The target was the Fe-S metabolism associated domain-containing protein from Gemmatimonadota.

Target sequence: MAALVAYARKLEPLPERYRDVGDDGYAVPECQTPVRLFSETSDGRLHFYADINVRQSPTVAAFLSIVFGAVNDEPPATTLAIPGDFVRTVMQSVGLGTREVGLEAIVARLQRHAREAMRAAPPAP

Starting minibinder sequence: GREVLFRLYSKFARNLFELLVRDGGREITDEDRFRFRELFNRFRRRAERRDETDEIREAFLKFLAFFFSLLSGEV

Folding the sequences together gives this model.
């Protein structure tokens, strides 16, 4: 448990520009605790941020730290490569079914951001 | 493609391995670290050989399942 909390605390702090943004379109209601997800595109690469209380949700925060460490500053295709069933497969193996729904929703939202980023930035002439 | 999957899974594996080595050592036995290292090496060998996408995915999911079992081993 100490390792989980230590990794959860490595999650990037939410940038100031997102603190006062409302929940519409950013919230992940499937999670049992408040989670909001934001993304930015720069030079064809995505960067995700999360608004989460790390002490209240250390498992989700650790999950986010691990996933963001793998997909941040990568093209959207990297986020899309996350297998659709990887959370379910892993969580069923370890008996954490109640967290599975929230974590699956997080991955689905990251992938939606990636698809939107690909469609919203066509090549300039 | 295979290159994107290899890159994604390598980043996941590296981050998880460093967590276990650096921050999880007080709670993780040497036996668990050996199993974690063996799973990581199996994943790496399959990814370097450019095995079938499903084989790489399977190896990675086993690696993740073991990692999360170590983190959630407390009731």
């Amino acid at each position: 448990m100490a390792a989980l909390v230590a990794y959860a605390r490595k999650l990037e702090p939410l940038p100031e520009r997102y603190r006062d943004v409302g929940d519409d379109g950013y919230a992940v209601p499937e999670c049992q605790t408040p989670v909001r997800l934001f993304s930015e595109t720069s030079d064809g690469r995505l960067h995700f941020y999360a608004d989460i209380n790390v002490r209240q949700s250390p498992t989700v925060a650790a999950f986010l730290s691990i996933v963001f460490g793998a997909v941040n500053d990568e093209p959207p295709a990297t986020t899309l490569a996350i297998p659709g069933d990887f959370v379910r497969t892993v969580m069923q193996s370890v008996g954490l079914g109640t967290r599975e729904v929230g974590l699956e929703a997080i991955v689905a939202r990251l992938q939606r951001h990636a698809r939107e980023a690909m469609r919203a930035a066509p090549p300039a002439p | 493609g295979r290159e994107v999957l290899f890159r994604l899974y390598s980043k996941f594996a590296r981050n998880l391995f460093e967590l276990l080595v650096r921050d999880g050592g007080r709670e993780i036995t040497d036996e668990d670290r050996f199993r974690f290292r063996e799973l990581f090496n199996r994943f790496r060998r399959r990814a370097e050989r450019r095995d079938e996408t499903d084989e790489i995915r399977e190896a990675f999911l086993k690696f993740l399942a073991f990692f999360f079992s170590l983190l959630s081993g407390e009731v």

All structures and binding effects were computational predictions, not experimental measurements.

In round 1, the binder mutations Tyr9 to Leu, Arg57 to Lys, Leu61 to Tyr and Ala65 to Ile were predicted to strengthen binding. Unlike the starting design, this variant could be placed reliably on the target. In binder helix 3, Tyr61 hydrogen-bonded to target Asp85 and lay against Asp85, Phe86 and Thr89, a mixed patch plausibly suited to a ring bearing a hydroxyl. Binder Lys57 rested on target Pro83, Ile65 grazed target Thr89 and Ser93, and Leu9, in helix 1, made no lasting contact. No mutation could be credited alone, and all four were kept in the incumbent, the best design so far.

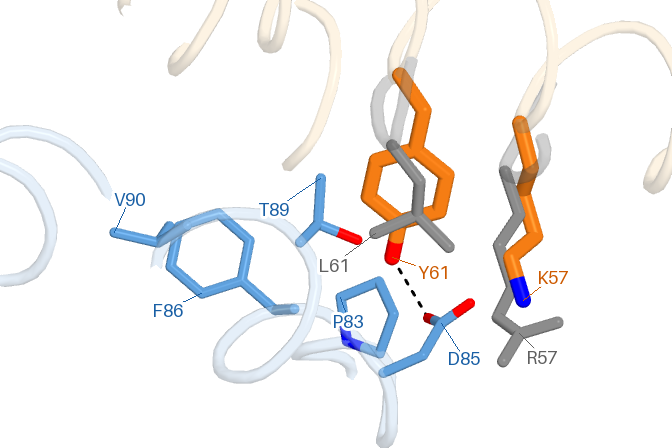
Leu61 to Tyr and Arg57 to Lys near target Pro83, Asp85 and Phe86, with old side chains gray, new ones orange and target residues blue. These views use one predicted model apiece and draw its polar contacts as dashes; the description keeps to bonds found in a majority of the models.

Round 2 combined Leu8 to Lys with Leu71 to Ile and was predicted to diminish binding. Binder Leu8 had nestled among target Ala70, Thr78, Ala81 and Ile82, while Leu71 had touched target Ala3 and shared a backbone hydrogen bond with target Met1. The variant had no reliable placement, possibly because a charge suited the largely nonpolar site of Leu8 poorly, and it was discarded.

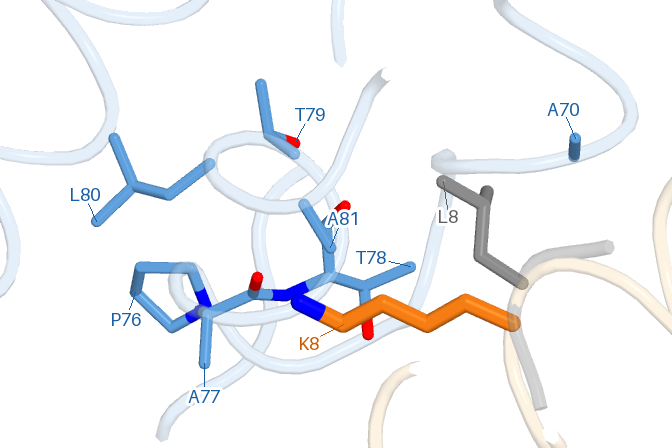
Leu8 to Lys, overlaid on the earlier pose, near target Ala70, Thr78 and Ala81.

Leu8 to Phe and Lys11 to Asn, in round 3, were predicted to be tolerated. Binder Phe8 met target Ala70, Val71, Ile82, Pro83 and Phe86, suggesting room for a larger hydrophobic group. Binder Asn11 exchanged the lysine's salt bridge with target Glu74 for a hydrogen bond to the backbone of target Ala70. The incumbent was retained.

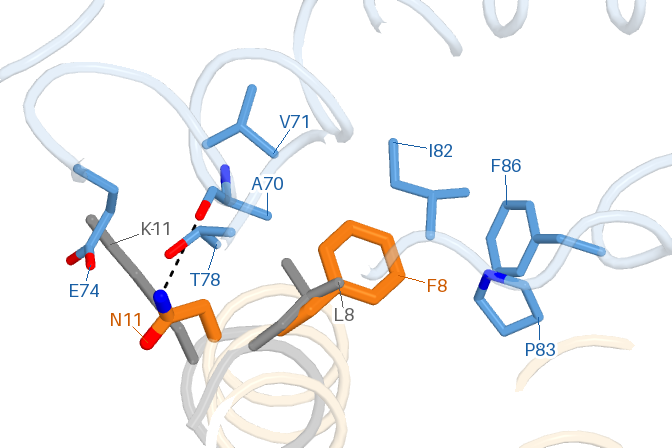
Leu8 to Phe and Lys11 to Asn beside target Ala70, Glu74 and Ile82.

Round 4 introduced Arg7 to Gln, Lys57 to Leu, Phe68 to Asn and Ser72 to Ala, which were predicted to destabilize the complex greatly. Binder Arg7 had formed a salt bridge with target Glu74, while Lys57, Phe68 and, faintly, Ser72 had touched target Pro83, Val90 and Met1, respectively. Losing both a charge pair and an aromatic contact may explain why the rejected variant found no dependable binding mode.

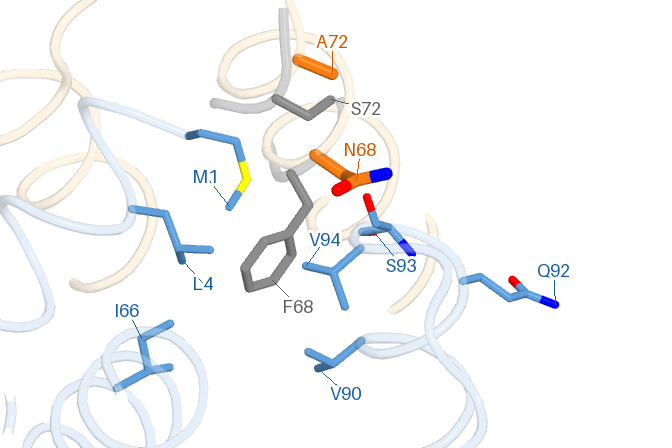
Phe68 to Asn and Ser72 to Ala, overlaid on the earlier pose, near target Met1 and Val90.

In round 5, Leu16 to Ala and Tyr61 to Leu left predicted binding essentially unchanged. Binder Ala16 kept the contact with target Ile66 but not Tyr7, and Leu61 kept target Phe86 but lost Asp85 and Thr89. New contacts from binder Ile65 to target Val90 and binder Phe67 to target Ile66 may have compensated. The tyrosine's hydrogen bond thus appeared dispensable here, though neither mutation was adopted.

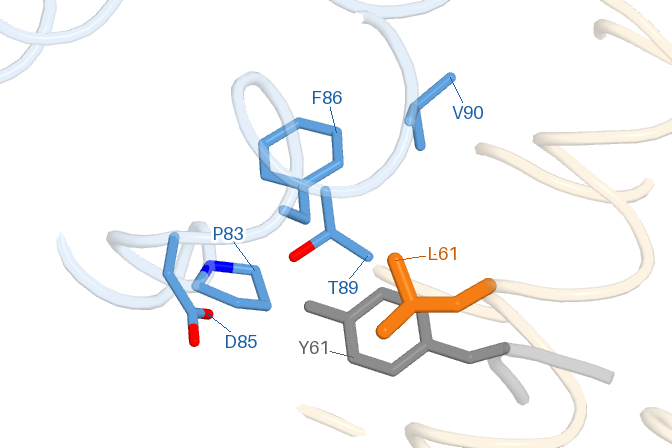
Tyr61 to Leu beside target Asp85, Phe86 and Thr89.

Phe12 to His with Tyr61 to Arg, in round 6, was predicted to be severely damaging. Binder Phe12 had covered target Ile66, Val67, Ala70 and Phe86, a hydrophobic surface probably ill suited to histidine. Because the binder's Tyr61 ring beside target Phe86 was also removed, blame could not be apportioned. The variant lacked a credible pose and was dropped.

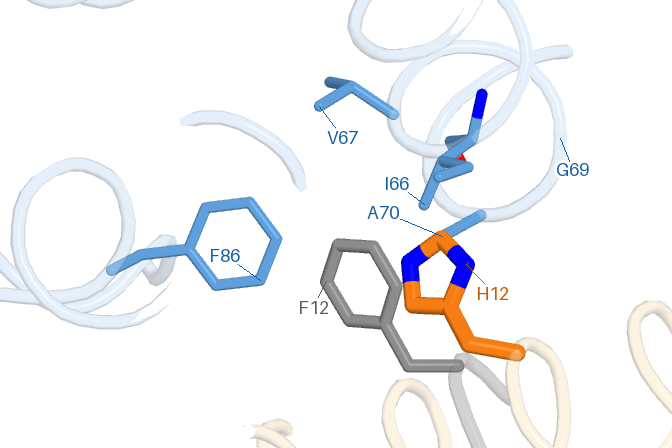
Phe12 to His, overlaid on the earlier pose, near target Ile66, Val67 and Phe86.

Round 7 paired Asn15 to Ser with Leu64 to Val and was predicted to be neutral. Binder Asn15 had only brushed target Gly69 and Ala70, so serine's lack of contact probably cost little. The shorter binder Val64 retained target Val90 but no longer reached Phe86, while binder Phe67 gained target Tyr7 and Ile66. The incumbent stood.

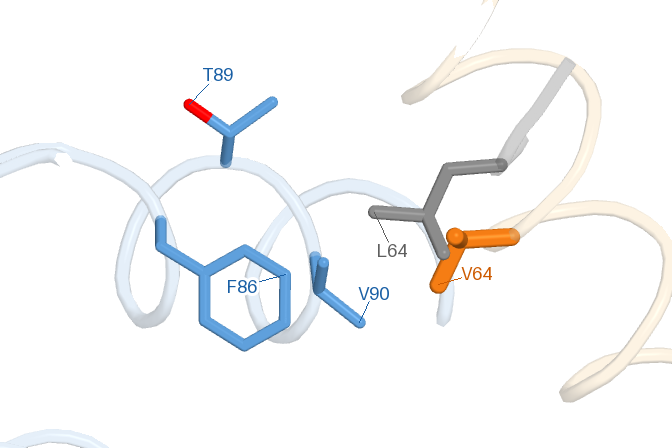
Leu64 to Val beside target Phe86, Thr89 and Val90.

The round 8 variant, carrying Phe12 to Arg and Leu64 to Ile, was predicted to bind far more weakly. Both original binder residues had contacted target Phe86, and the discarded variant could not be positioned with confidence. Since valine had been tolerated at position 64, the likelier cause was arginine's charge facing the hydrophobic patch around target Ile66 and Val67.

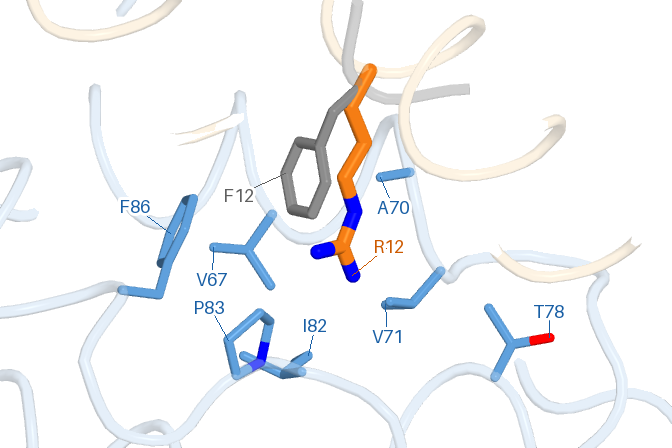
Phe12 to Arg, overlaid on the earlier pose, near target Val67, Ala70 and Phe86.

In round 9, Val4 to Ala and Lys57 to Tyr were predicted to weaken binding. Binder Val4 had rested against target Ala77 and Thr78, and Lys57 against target Pro83. With no trustworthy pose for the variant, the contacts did not reveal which mutation mattered, and neither was kept.

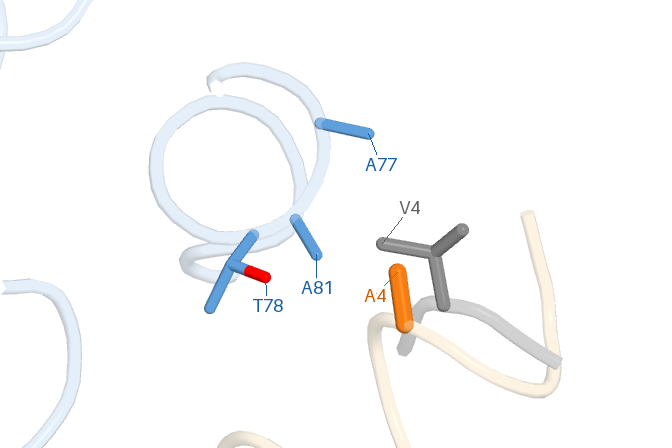
Val4 to Ala near target Ala77, Thr78 and Ala81.

Round 10, Asn15 to Thr with Tyr61 to Arg, was predicted to destabilize the complex. The variant's placement was uncertain, and it was set aside. Binder Asn15 had made little contact and had tolerated serine, so suspicion fell on Arg61, which apparently could not replace a ring lying on target Phe86 and Thr89, despite the target's acidic Asp85 nearby.

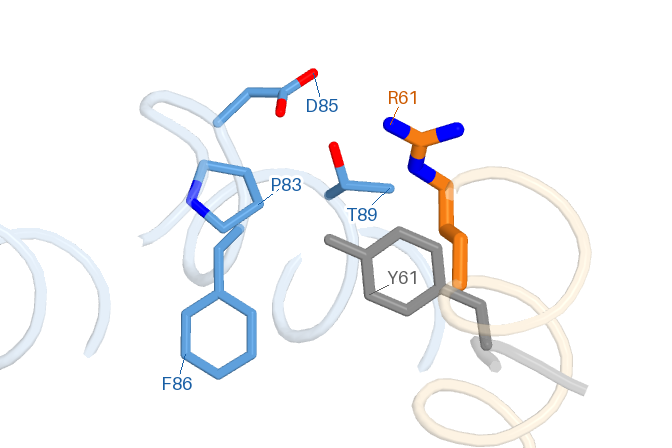
Tyr61 to Arg near target Asp85, Phe86 and Thr89.

Phe12 to Met and Gly25 to Ile, in round 11, were predicted to boost binding. Binder Met12 preserved contact with target Ile66, Ala70 and Phe86, suggesting that this position needed hydrophobicity more than a ring. In a binder loop, Ile25 reached target Ala6 and Tyr7, where glycine had made no persistent contact. This added nonpolar surface may have helped, and the variant became the incumbent.

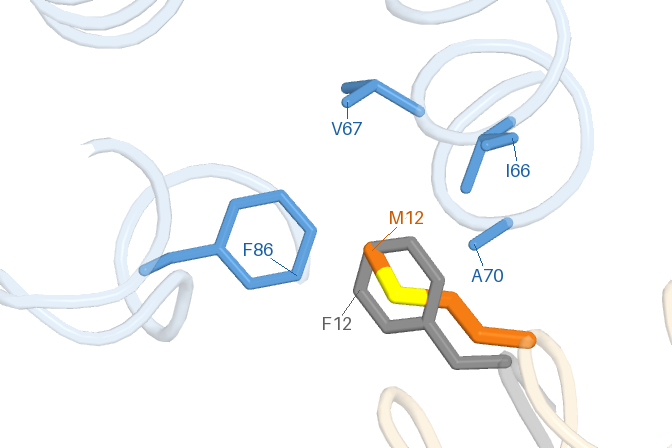
Phe12 to Met beside target Ile66, Ala70 and Phe86.

In round 12, Asn15 to Arg and Leu16 to Ala were predicted to strengthen binding greatly. In the incumbent, binder Asn15 had hydrogen-bonded to the backbone of target Gly69. The longer Arg15 instead lay along target Ile66 and hydrogen-bonded to target Ser65 and the Lys10 backbone. Binder Ala16 again kept target Ile66 and lost Tyr7, while binder Tyr61 and Ile65 gained target Val90 and Val94, respectively. Given the neutral round 5, arginine seemed the likelier contributor, although alanine may have made room for it. Both were carried forward.

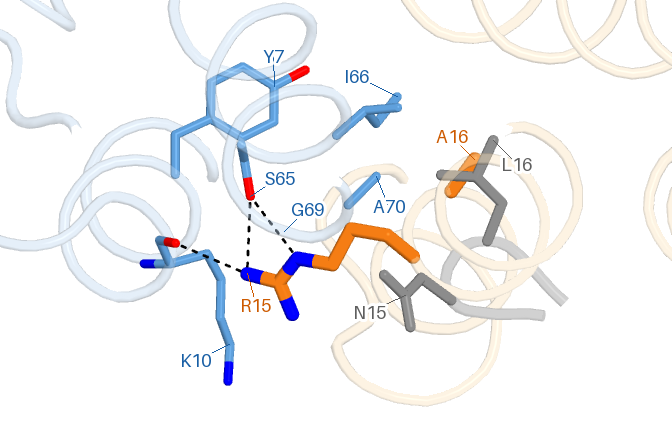
Asn15 to Arg and Leu16 to Ala near target Tyr7, Lys10, Ser65 and Ile66.

Round 13 brought Val4 to Thr and Phe6 to Val, with no appreciable predicted effect on binding. Binder Thr4 settled against target Thr78, which valine had only skimmed, and neither residue at binder position 6 engaged the target steadily. Both positions seemed peripheral, and the incumbent was unchanged.

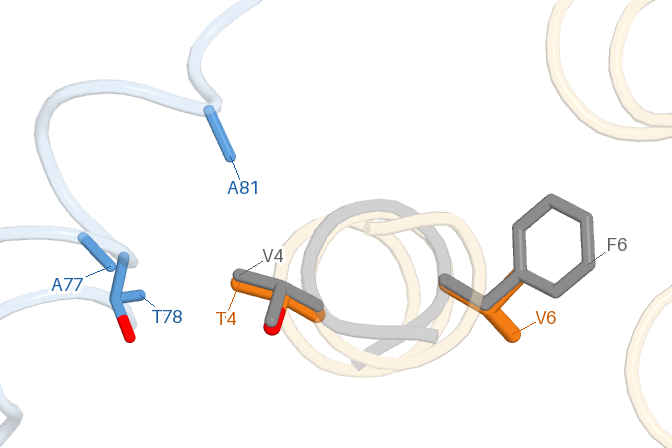
Val4 to Thr and Phe6 to Val, with target Ala77, Thr78 and Ala81.

Val4 to Tyr, Lys57 to Tyr, Ile65 to Phe and Phe68 to Met, in round 14, were predicted to diminish binding sharply. Binder Phe68 had contacted target Thr59, Phe63, Ile66, Val90, Met91 and Val94, of which Met68 retained only Val94. Binder Phe65 kept target Ser93 but lost Val90 and Val94, and binder Tyr61 lost its hydrogen bond to target Asp85. Although Tyr4 met target Ala77 and Thr78, and Tyr57 met target Pro83, poorer helix 3 packing probably dominated. The variant was rejected.

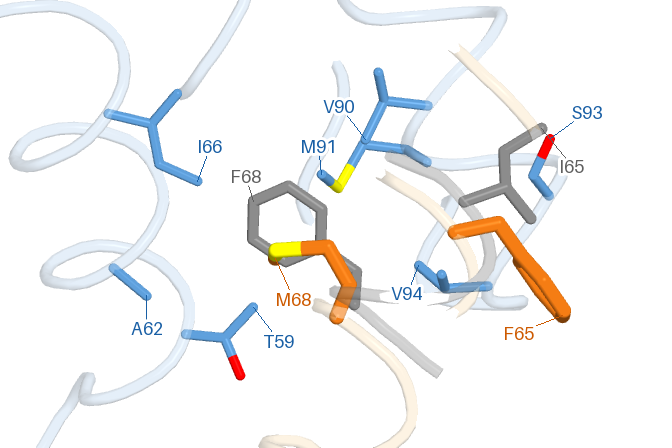
Phe68 to Met and Ile65 to Phe near target Val90, Met91, Ser93 and Val94.

In round 15, Asp23 to Glu and Leu64 to Met were predicted to be advantageous. Binder Glu23 preserved the aspartate's packing and salt bridge with target Lys10, and binder Arg22 no longer sat close to that like charge. Binder Met64 spanned target Ile66 and Phe86, whereas leucine had reached only Phe86. Reduced repulsion, fuller packing or both may have contributed, and the pair entered the incumbent.

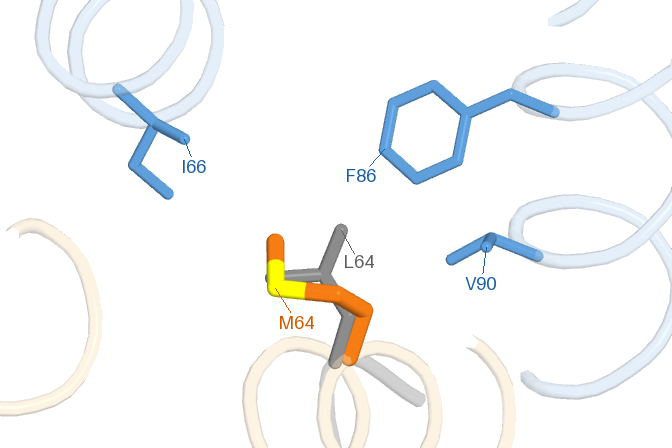
Leu64 to Met beside target Ile66, Phe86 and Val90.

Round 16 combined Ala16 to Trp, Arg26 to Ala, Met64 to Ala and Ser69 to Ala, and was predicted to be highly damaging. Binder Trp16 contacted target Ile66 and Phe86, which Ala64 no longer reached, while binder positions 26 and 69 remained marginal. The binder shifted, and its Arg15 lost the hydrogen bonds to target Lys10 and Ser65. Redistributing bulk may have displaced helix 1, and none of the mutations was kept.

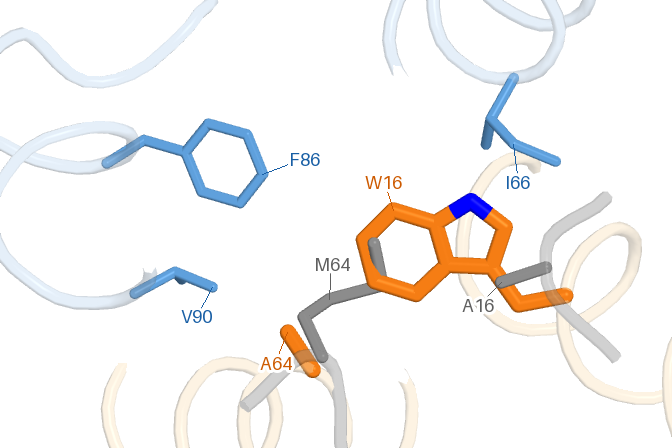
Ala16 to Trp and Met64 to Ala near target Ile66, Phe86 and Val90.

With Glu23 to Gln and Lys57 to Glu, the round 17 variant was predicted to bind more weakly. Binder Gln23 lost the salt bridge and packing with target Lys10, and Glu57 lost the contact with target Pro83. Either loss could have accounted for the outcome, and the incumbent remained.

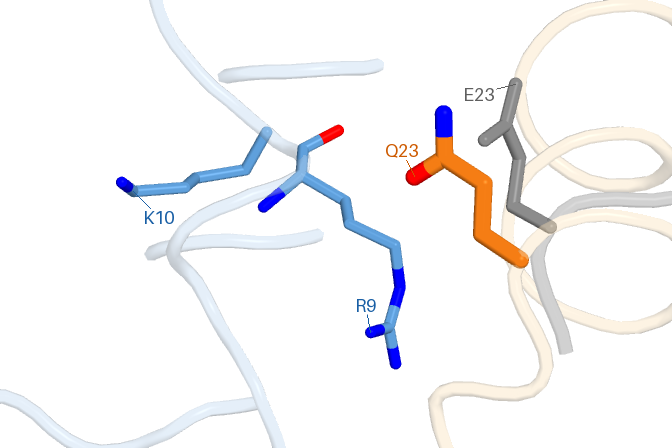
Glu23 to Gln near target Arg9 and Lys10.

The best design overall came from round 15 and was predicted to bind far more tightly than the start, with a confidently modelled interface. It carried Tyr9 to Leu, Phe12 to Met, Asn15 to Arg, Leu16 to Ala, Asp23 to Glu, Gly25 to Ile, Arg57 to Lys, Leu61 to Tyr, Leu64 to Met and Ala65 to Ile.

Final sequence: GREVLFRLLSKMARRAFELLVREGIREITDEDRFRFRELFNRFRRRAERRDETDEIKEAFYKFMIFFFSLLSGEV

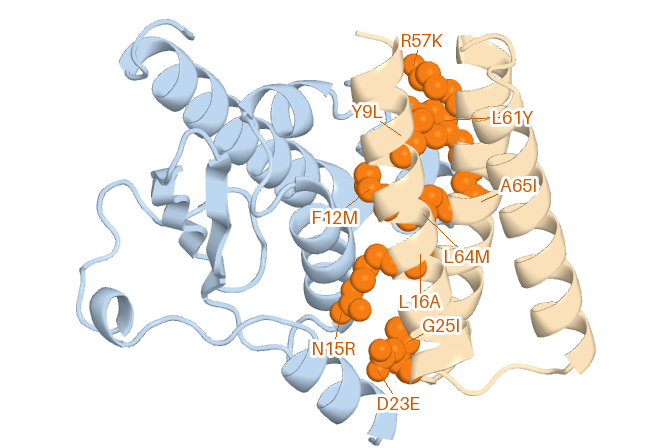
The final complex, with the target pale blue, the binder pale orange and side chains differing from the start as orange spheres.

Overall, the predictions favored a hydrophobic face built from binder helices 1 and 3, although mutations were never tested singly. This face comprised Leu or Phe at position 8 against target Ile82, Met or Phe at 12 and Met at 64 against target Ile66 and Phe86, and Tyr or Leu at 61 on target Phe86. Binder Ile65 and Phe68 extended it to target Val90 and Val94, and Ile25 to target Ala6 and Tyr7.

Around this core, the favored binder had Arg15 hydrogen-bonding to target Ser65 and the Lys10 backbone, a small Ala16 beside it, an acidic residue at 23 paired with target Lys10, Arg7 paired with target Glu74, and Lys57 on target Pro83. The predictions disfavored variants that placed polar or charged side chains at binder positions 8 or 12, put arginine at 61, replaced Phe68 or Lys57, or combined a bulky residue at 16 with a small one at 64.